Minibinder design against a Phenylobacterium DUF6968 protein

The target was a DUF6968 domain-containing protein from Phenylobacterium, and the sequence used may represent just one domain of it.

Target sequence: MTTPAIAERIFESPDGPVRLQIFPPQPDGQDWRCDYEIEGLSGEGQGHGMGVDGLQALYNALQGAHIKLLMSEHGRTGRLTWLEQTDLTLPLPAYLTADDVRASPPV

Starting binder, a helical design of 86 residues: MEYDIEDLSKEQVIELLKKLLEIAEELGDEHLIKIAKRIIKNAKKQYLYDLYIVADFIIEQMLYRYKEKGDELKEIIDEIIEEIKQ

Predicted starting complex, target first:
Amino acid sequence: MTTPAIAERIFESPDGPVRLQIFPPQPDGQDWRCDYEIEGLSGEGQGHGMGVDGLQALYNALQGAHIKLLMSEHGRTGRLTWLEQTDLTLPLPAYLTADDVRASPPV
Amino acid sequence: MEYDIEDLSKEQVIELLKKLLEIAEELGDEHLIKIAKRIIKNAKKQYLYDLYIVADFIIEQMLYRYKEKGDELKEIIDEIIEEIKQ
């Protein structure tokens, strides 16, 4: 019984669908907070982005979610896809690349 | 969260990143060394909230890549964060 998500994306994985949900940015003291949840990863798919406004918080939630997806077992091994591509079409912080995040040895 | 970096100033996050680089060097992890150096080199151009994300990423990578040392690494990182906040 929570606030509905404002956006979602479903990714393909060998273990079934992985679902990212983005929730409405909310004031958090003098900052803003945007929560996200990822279902279908090993049980720890929650996080948030912070920002000076709701838009920055939302953008940072997408960046944080992207990192979690890329760091997952299937993300690191190229088995997590969207539209059959390992490029998940989400943002990353400046000066950090998807290859940086995935650069664990292949299995 | 066992570590809490979202109340650090930009200068404090940059200090954290430099300490994380020192840890990566002690570990001999060339991948983390490369990333940390690139982030530190460009940190003044970054927004504070982006720096939180990349610092958190480096910490999580350390804990993932060195699971055997996980508790020790968590303690070291927590102590560094507390020292920086002083």

The site on the target spanned strand residues Asp31, His48 and Met50, a helical surface that included Asn60, Gln63, Ile67 and Met71, and the stretch from Pro93 toward the C-terminus. No binding was measured for this work, and every structure and outcome is a prediction. A script chose the substitutions, all in the binder, and each round was compared with the working design, the best up to that point.

1. Arg38→Ile replaced a side chain in the binder's second helix that lay against target Tyr95, hydrogen-bonded to its backbone and formed a salt bridge with target Asp100. Predicted affinity was essentially unchanged, and the starting design was retained. Ile38 kept only the nonpolar contact with Tyr95, but binder Lys34 picked up a salt bridge to Asp100, which may have compensated.

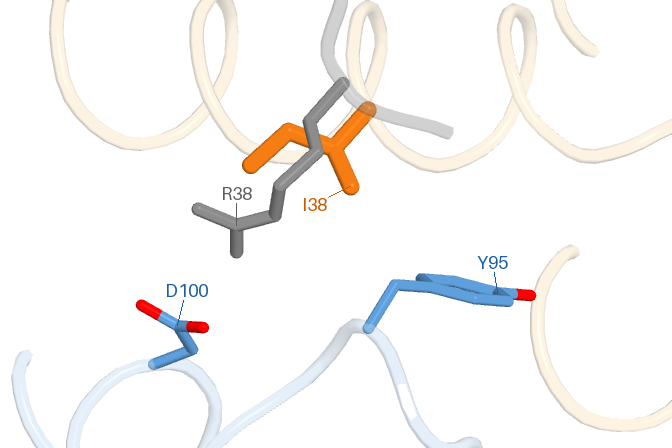
Arg38→Ile beside target Tyr95 and Asp100, with the old side chain gray, the new one orange and target residues blue. The close-ups each come from a single predicted structure, whose polar contacts are dashed; the text follows the consensus of the predictions, so the two can differ.

2. Arg38→Lys exchanged the same arginine, with its links to target Tyr95 and Asp100, for the other strongly basic residue. The modelled interaction got stronger, and this became the working design. Lys38 preserved the backbone hydrogen bond and the salt bridge, while binder Lys34 also paired with Asp100 and binder Gln46 hydrogen-bonded to Tyr95. Those additions had appeared with isoleucine too, so lysine's advantage may have been that it allowed them while keeping arginine's polar links.

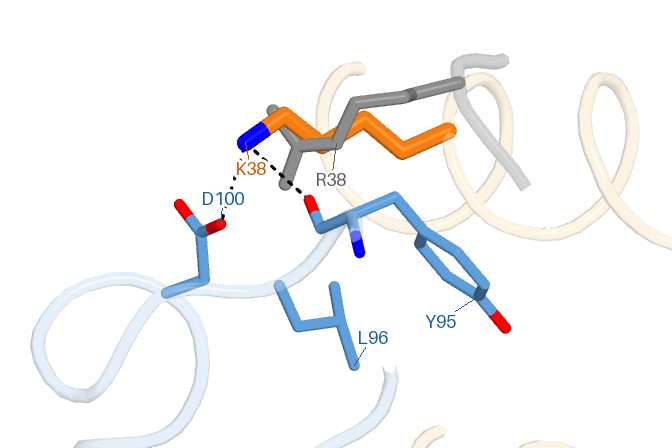
Arg38→Lys with target Tyr95, Leu96 and Asp100.

3. Glu6→Asp/Val54→Thr changed a loop glutamate that hydrogen-bonded to target His48 and a third-helix valine that only grazed target Pro93, Tyr95 and Leu96. Predicted affinity fell sharply, and the pair was discarded. The shorter Asp6 hardly reached His48, while Thr54 rested against Pro93. Either the lost hydrogen bond or a hydroxyl in nonpolar surroundings could have been responsible.

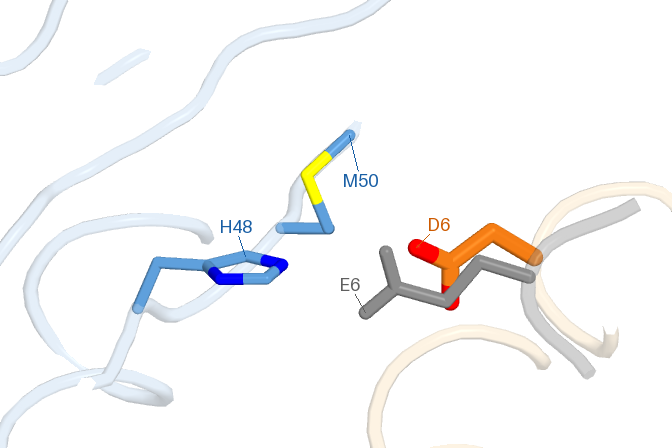
Glu6→Asp near target His48 and Met50.

4. Ile39→Val trimmed a second-helix side chain that sat against target Tyr95. The modelled interaction weakened, so isoleucine stayed. Val39 still met Tyr95, but binder Tyr64 and Arg65 lost contacts with the target's tail, from Ser104 to Pro106. The smaller residue may have subtly altered how the helices were seated, although the local contacts did not explain the loss.

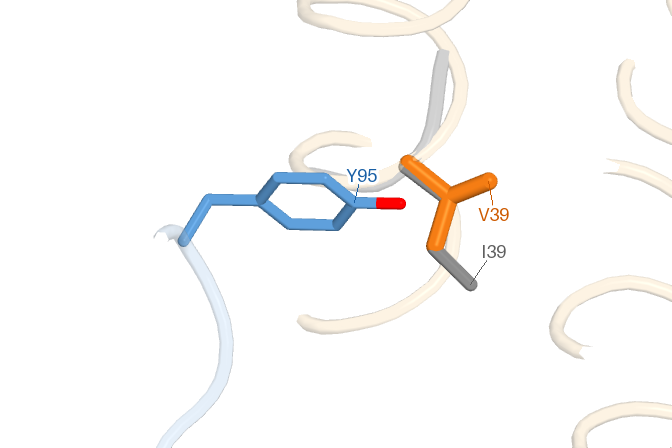
Ile39→Val next to target Tyr95.

5. Ile39→Met/Tyr64→Arg/Arg65→Tyr/Tyr66→Trp combined a change beside target Tyr95 with three around the end of the third helix. There, Tyr64 had hydrogen-bonded to target Arg76, and all three residues had touched the target's tail. Predicted affinity decreased, and none was kept. Met39 extended to target Leu96, but Arg64 brought positive charge close to Arg76, Tyr65 lacked the former hydrogen bond to the target Ser104 backbone, and Trp66 found no lasting contact. Charge repulsion was one plausible cause among several.

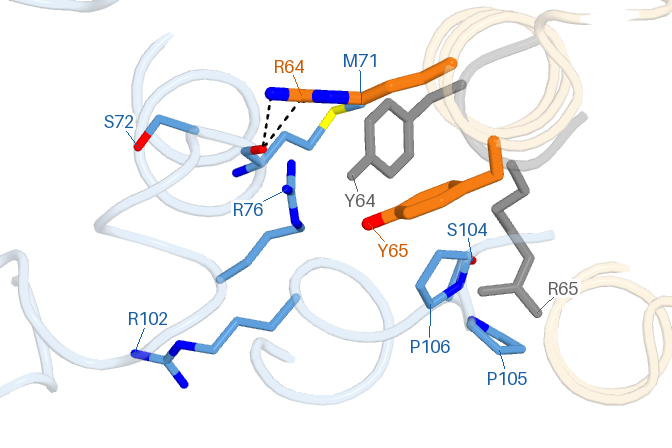
Tyr64→Arg and Arg65→Tyr among target Met71, Arg76, Ser104, Pro105 and Pro106.

6. Tyr49→Lys/Asp50→Glu altered neighbours in the third helix. Tyr49 had hydrogen-bonded to target Asp31 and covered target Met50, Gly51 and Val52, and Asp50 had hydrogen-bonded to target Asn60. Predicted affinity increased, and both substitutions entered the working design. Lys49 formed a salt bridge with Asp31 while lying along target Met50, Gly51 and Gln56, and the longer Glu50 reached target Gln63 and Pro93. Lysine seemed well suited to crossing a largely uncharged surface to reach an acid, though this round could not divide the credit.

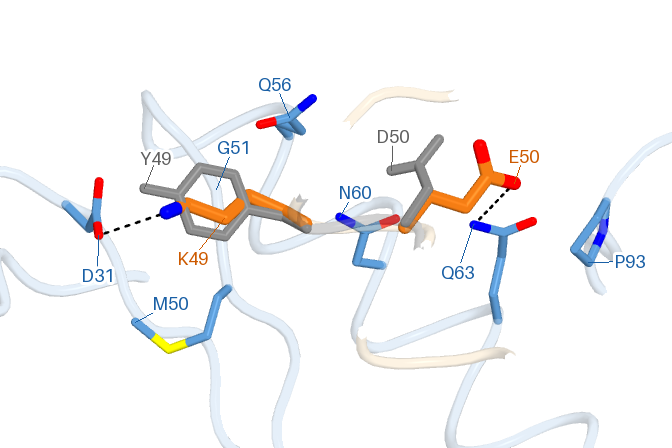
Tyr49→Lys and Asp50→Glu with target Asp31, Met50, Gly51, Gln56, Asn60, Gln63 and Pro93.

7. Val13→Ala/Ile35→Val/Tyr47→Pro/Tyr52→Trp mostly involved residues on the margins of the interface. Ile35 had touched target Leu96 and Asp100, Tyr47 had brushed target Gln56, and the other two had no stable target contact. The result was a stronger modelled interaction, and all four were carried forward. Trp52 now reached target Met50, Val35 retained only Asp100, and binder Glu50 slipped away from target Gln63 and Pro93. The larger ring against methionine may have helped, as may proline stiffening the loop before the third helix, but neither was tested alone.

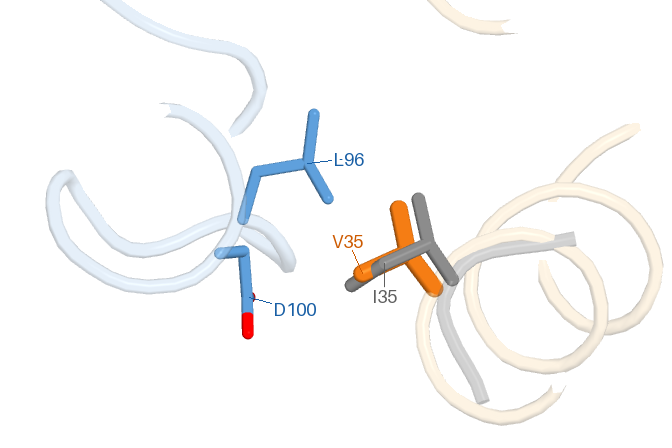
Ile35→Val beside target Leu96 and Asp100.

8. Met1→Asn/Ile53→Val changed the binder's first residue, which had no regular target partner, and a third-helix residue resting on target Asn60. Predicted affinity held about level, and the working design stood. Asn1 touched target His48 and Val53 still met Asn60, suggesting that the smaller branched side chain was sufficient there.

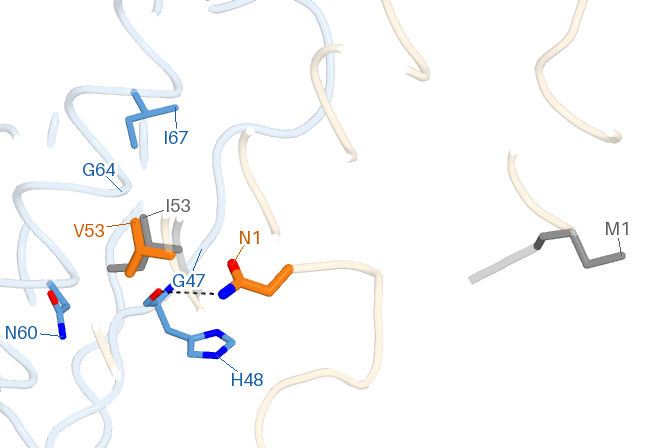
Met1→Asn and Ile53→Val with target His48, Asn60, Gly64 and Ile67.

9. Asp71→Lys reversed the charge of a fourth-helix residue that had no sustained contact with the target. This made no appreciable difference to the modelled interaction and was not adopted. Lys71 also stayed clear of the target, which probably explained the indifference.

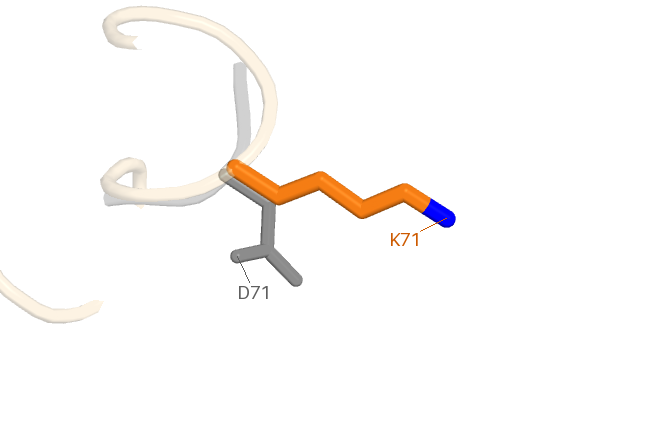
Asp71→Lys, with no target residue near enough to be drawn.

10. Ala36→Leu/Glu60→Ser replaced a second-helix alanine outside the interface and a third-helix glutamate that skimmed target Lys68 and Met71. Predicted affinity stayed much the same, as did the working design. Leu36 gained no target partner and Ser60 only grazed Met71, so neither position appeared to contribute much.

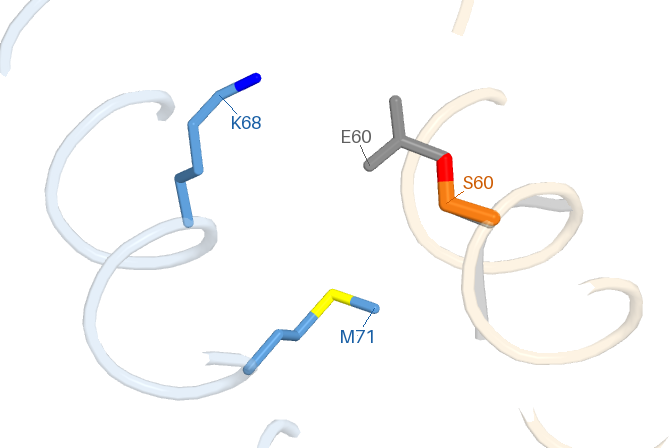
Glu60→Ser near target Lys68 and Met71.

11. Lys38→Leu/Val54→Ile/Gln61→Ile/Arg65→Glu altered three polar contacts and the valine near target Pro93. Lys38 had linked to target Tyr95 and Asp100, while Gln61 and Arg65 had hydrogen-bonded to the backbone of target Val101 and Ser104, respectively. The modelled interaction became much weaker, and the set was rejected. Leu38 and Ile61 kept only nonpolar contacts, and Ile54 remained peripheral. Glu65 paired with target Arg76 and hydrogen-bonded to Ser104, but binder Tyr64 lost its bond to Arg76. Since isoleucine at position 38 had been tolerated in round 1, the damage may have come from elsewhere or from the combination.

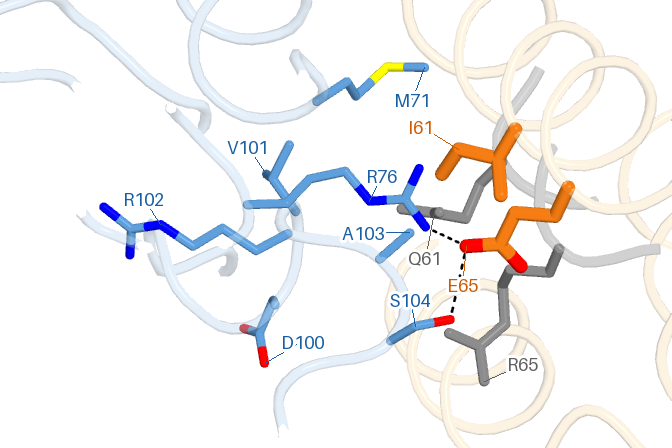
Gln61→Ile and Arg65→Glu with target Met71, Arg76, Val101 and Ser104.

12. Lys49→Val put a short, branched residue in place of the lysine that paired with target Asp31 and ran along target Met50, Gly51 and Gln56. Predicted affinity decreased steeply, and lysine was retained. Val49 touched Met50 and Gln56 but no longer Asp31 or Gly51. Both tyrosine and lysine had offered Asp31 a polar group, so this position probably needed length and a hydrogen-bond donor.

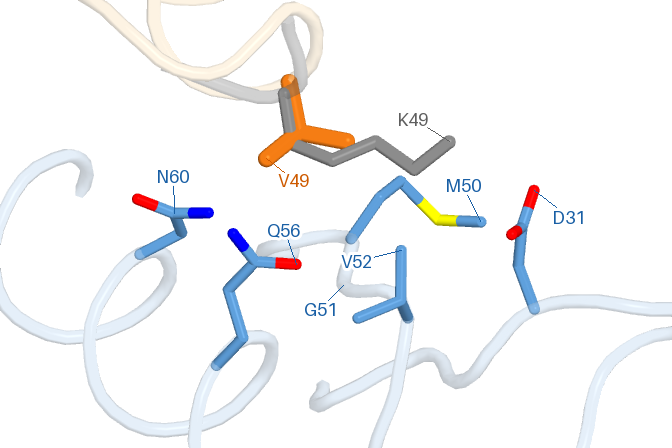
Lys49→Val facing target Asp31, Met50, Gly51 and Gln56.

13. Gln46→Asn/Lys49→Val/Val54→Asp/Tyr66→Leu ranged across the interface. Gln46 had hydrogen-bonded to target Tyr95, Lys49 had paired with target Asp31, Val54 had lain near target Pro93 and Leu96, and Tyr66 had touched target Pro106. The modelled interaction was far weaker, and the variant was dropped. It could not be placed reliably on the target, so its contacts were unknown. Val49 had already been costly alone, and an acid at position 54, among nonpolar groups, may have added to the penalty.

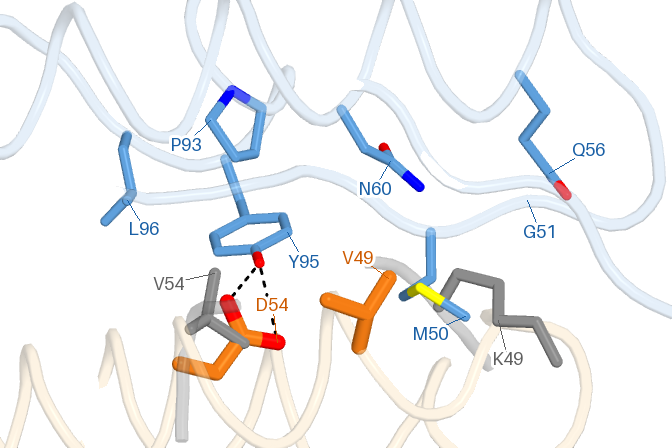
Lys49→Val and Val54→Asp with target Met50, Gln56, Pro93, Tyr95 and Leu96.

14. Tyr64→Met/Arg65→Phe replaced residues that hydrogen-bonded to target Arg76 and the target Ser104 backbone, respectively. Little changed in predicted affinity, and the pair was not taken up. Met64 settled against target Met71, and Phe65 spread over target Arg76, Ala103, Pro105 and Pro106. Nonpolar contact apparently made up for the lost hydrogen bonds.

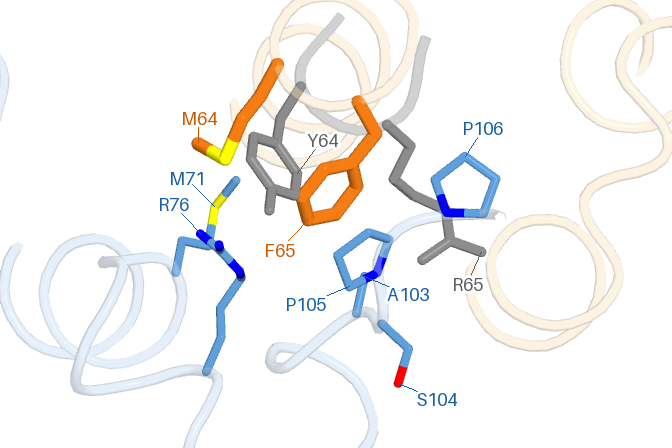
Tyr64→Met and Arg65→Phe with target Met71, Arg76, Ala103, Pro105 and Pro106.

15. Glu50→Asn shortened and neutralized a residue that by then made only glancing contact with target Tyr59, Asn60, Gln63 and Pro93. The modelled interaction got weaker, so glutamate remained. Asn50 gained a hydrogen bond to Asn60, while binder Tyr64 lost touch with target Pro105. These contacts gave no clear reason for the decline, though glutamate's length or charge may have mattered.

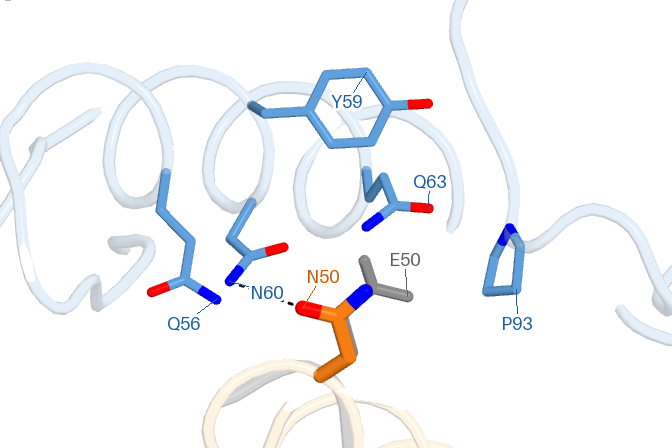
Glu50→Asn among target Tyr59, Asn60, Gln63 and Pro93.

16. Ile53→Val/Glu60→Ser reduced both the residue against target Asn60 and the one on the fringe of target Lys68 and Met71. Predicted affinity was comparable to that of the working design, which was kept. Val53 maintained the Asn60 contact and Ser60 met Met71, in line with the tolerance seen in rounds 8 and 10.

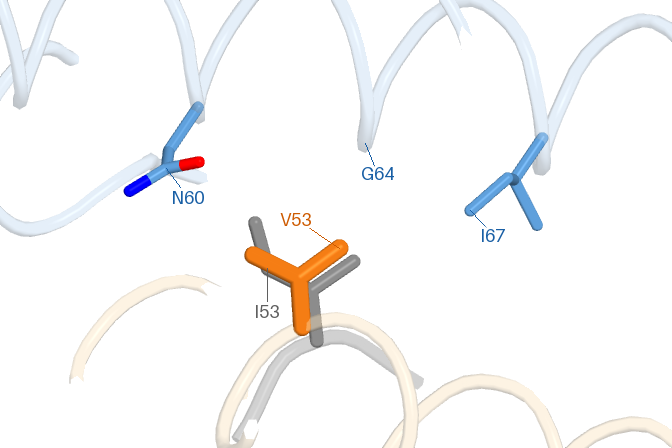
Ile53→Val with target Asn60, Gly64 and Ile67.

17. Glu6→Val/Lys38→Tyr/Ile53→Gln/Glu60→Gln replaced the binder's partners for target His48, for target Tyr95 and Asp100, and for target Asn60, along with the peripheral Glu60. A large decrease in predicted affinity followed, and the set was discarded. No dependable binding arrangement emerged. Valine could not have reproduced the hydrogen bond to His48, nor tyrosine the salt bridge to Asp100, but the individual effects were unresolved.

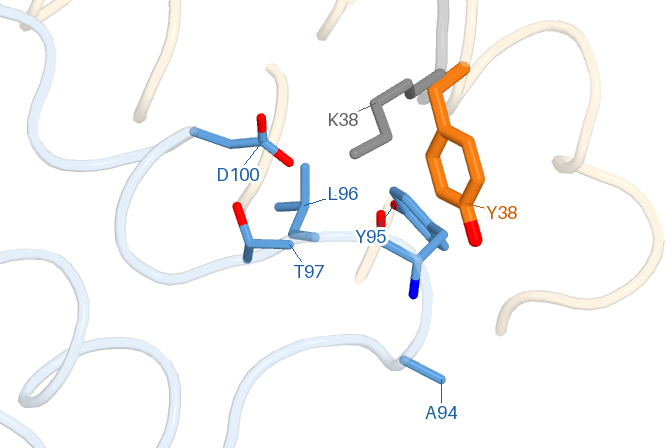
Lys38→Tyr, overlaid on the earlier design's pose, with target Tyr95, Leu96 and Asp100.

18. Glu6→Gln/Ile53→Phe/Val54→Ala/Phe57→Ala changed the partner of target His48 and three residues along the third helix. Ile53 had met target Asn60, Val54 had grazed target Pro93, and Phe57 had covered target Ile67, Met71 and Val101. The modelled interaction weakened greatly, and nothing was carried forward. The binder shifted, with Phe53 lodged between target Tyr59, Gln63 and Pro93, both alanines beside Pro93, and Gln6 moved to target Gly51 and Val52. Binder Ile39 left target Tyr95, and binder Lys49 lost contact with target Asp31. Removing a ring from the hydrophobic patch while adding one a helical turn away may have driven the displacement.

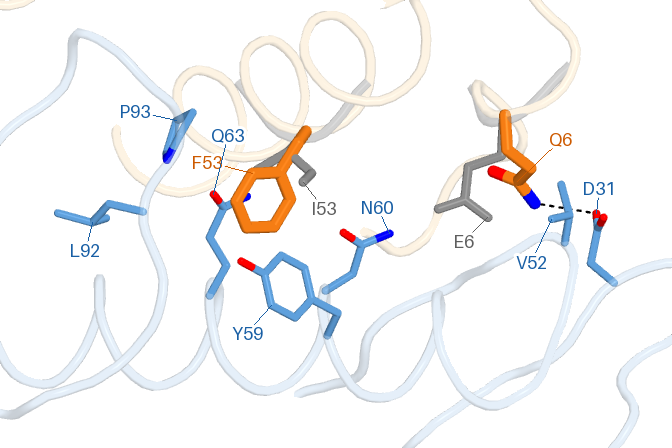
Ile53→Phe and Glu6→Gln, with the old binder overlaid on the variant's pose, near target Val52, Tyr59, Asn60, Gln63 and Pro93.

19. Glu60→Ser, on its own, replaced the glutamate at the edge of target Lys68 and Met71. The modelled interaction was neither clearly stronger nor weaker, and the working design was left alone. Ser60 made only faint contact with Met71, supporting the inference that this position contributed little.

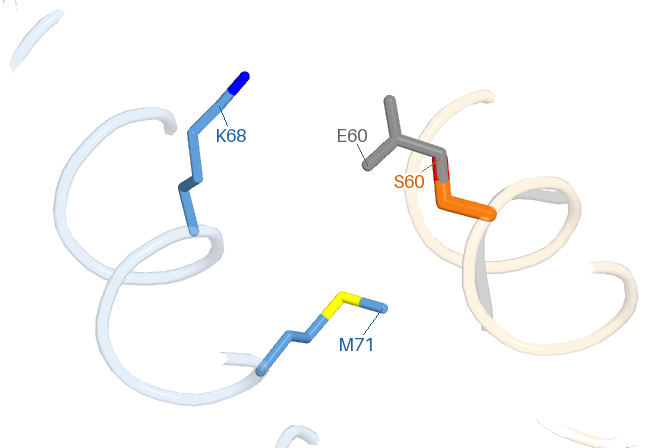
Glu60→Ser alongside target Lys68 and Met71.

The best design overall came from round 7 and carried Val13→Ala/Ile35→Val/Arg38→Lys/Tyr47→Pro/Tyr49→Lys/Asp50→Glu/Tyr52→Trp. Its predicted affinity was far higher than that of the starting binder, and its interface was modelled with confidence.

Final sequence: MEYDIEDLSKEQAIELLKKLLEIAEELGDEHLIKVAKKIIKNAKKQPLKELWIVADFIIEQMLYRYKEKGDELKEIIDEIIEEIKQ

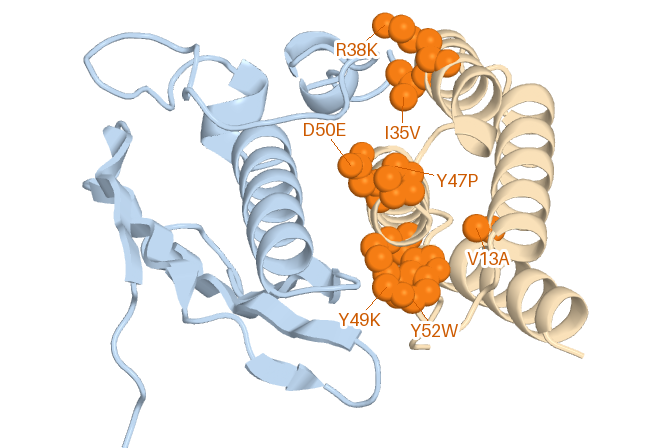
The final complex, with the target pale blue, the binder pale orange and side chains that differ from the start shown as orange spheres.

For this target, the predictions favored a long side chain at binder position 49 that could reach target Asp31, with lysine in the best design. They also favored lysine at 38, linking the target Tyr95 backbone and Asp100, isoleucine at 39 against Tyr95, and glutamate over asparagine at 50. The best model further relied on binder Phe57 over target Ile67, Met71 and Val101, binder Trp52 against target Met50, and hydrogen bonds from binder Glu6 and Gln61 to target His48 and the Val101 backbone, although none of these was tested singly.

Binder positions 60 and 71 were permissive, 53 tolerated valine, and 64 and 65 accepted a nonpolar pair. The predictions argued most directly against valine at 49 or 39. On the weaker evidence of combined substitutions, they also disfavored replacing Glu6 or Val54, moving the aromatic ring from 57 to 53, and placing a positive charge at 64 beside target Arg76.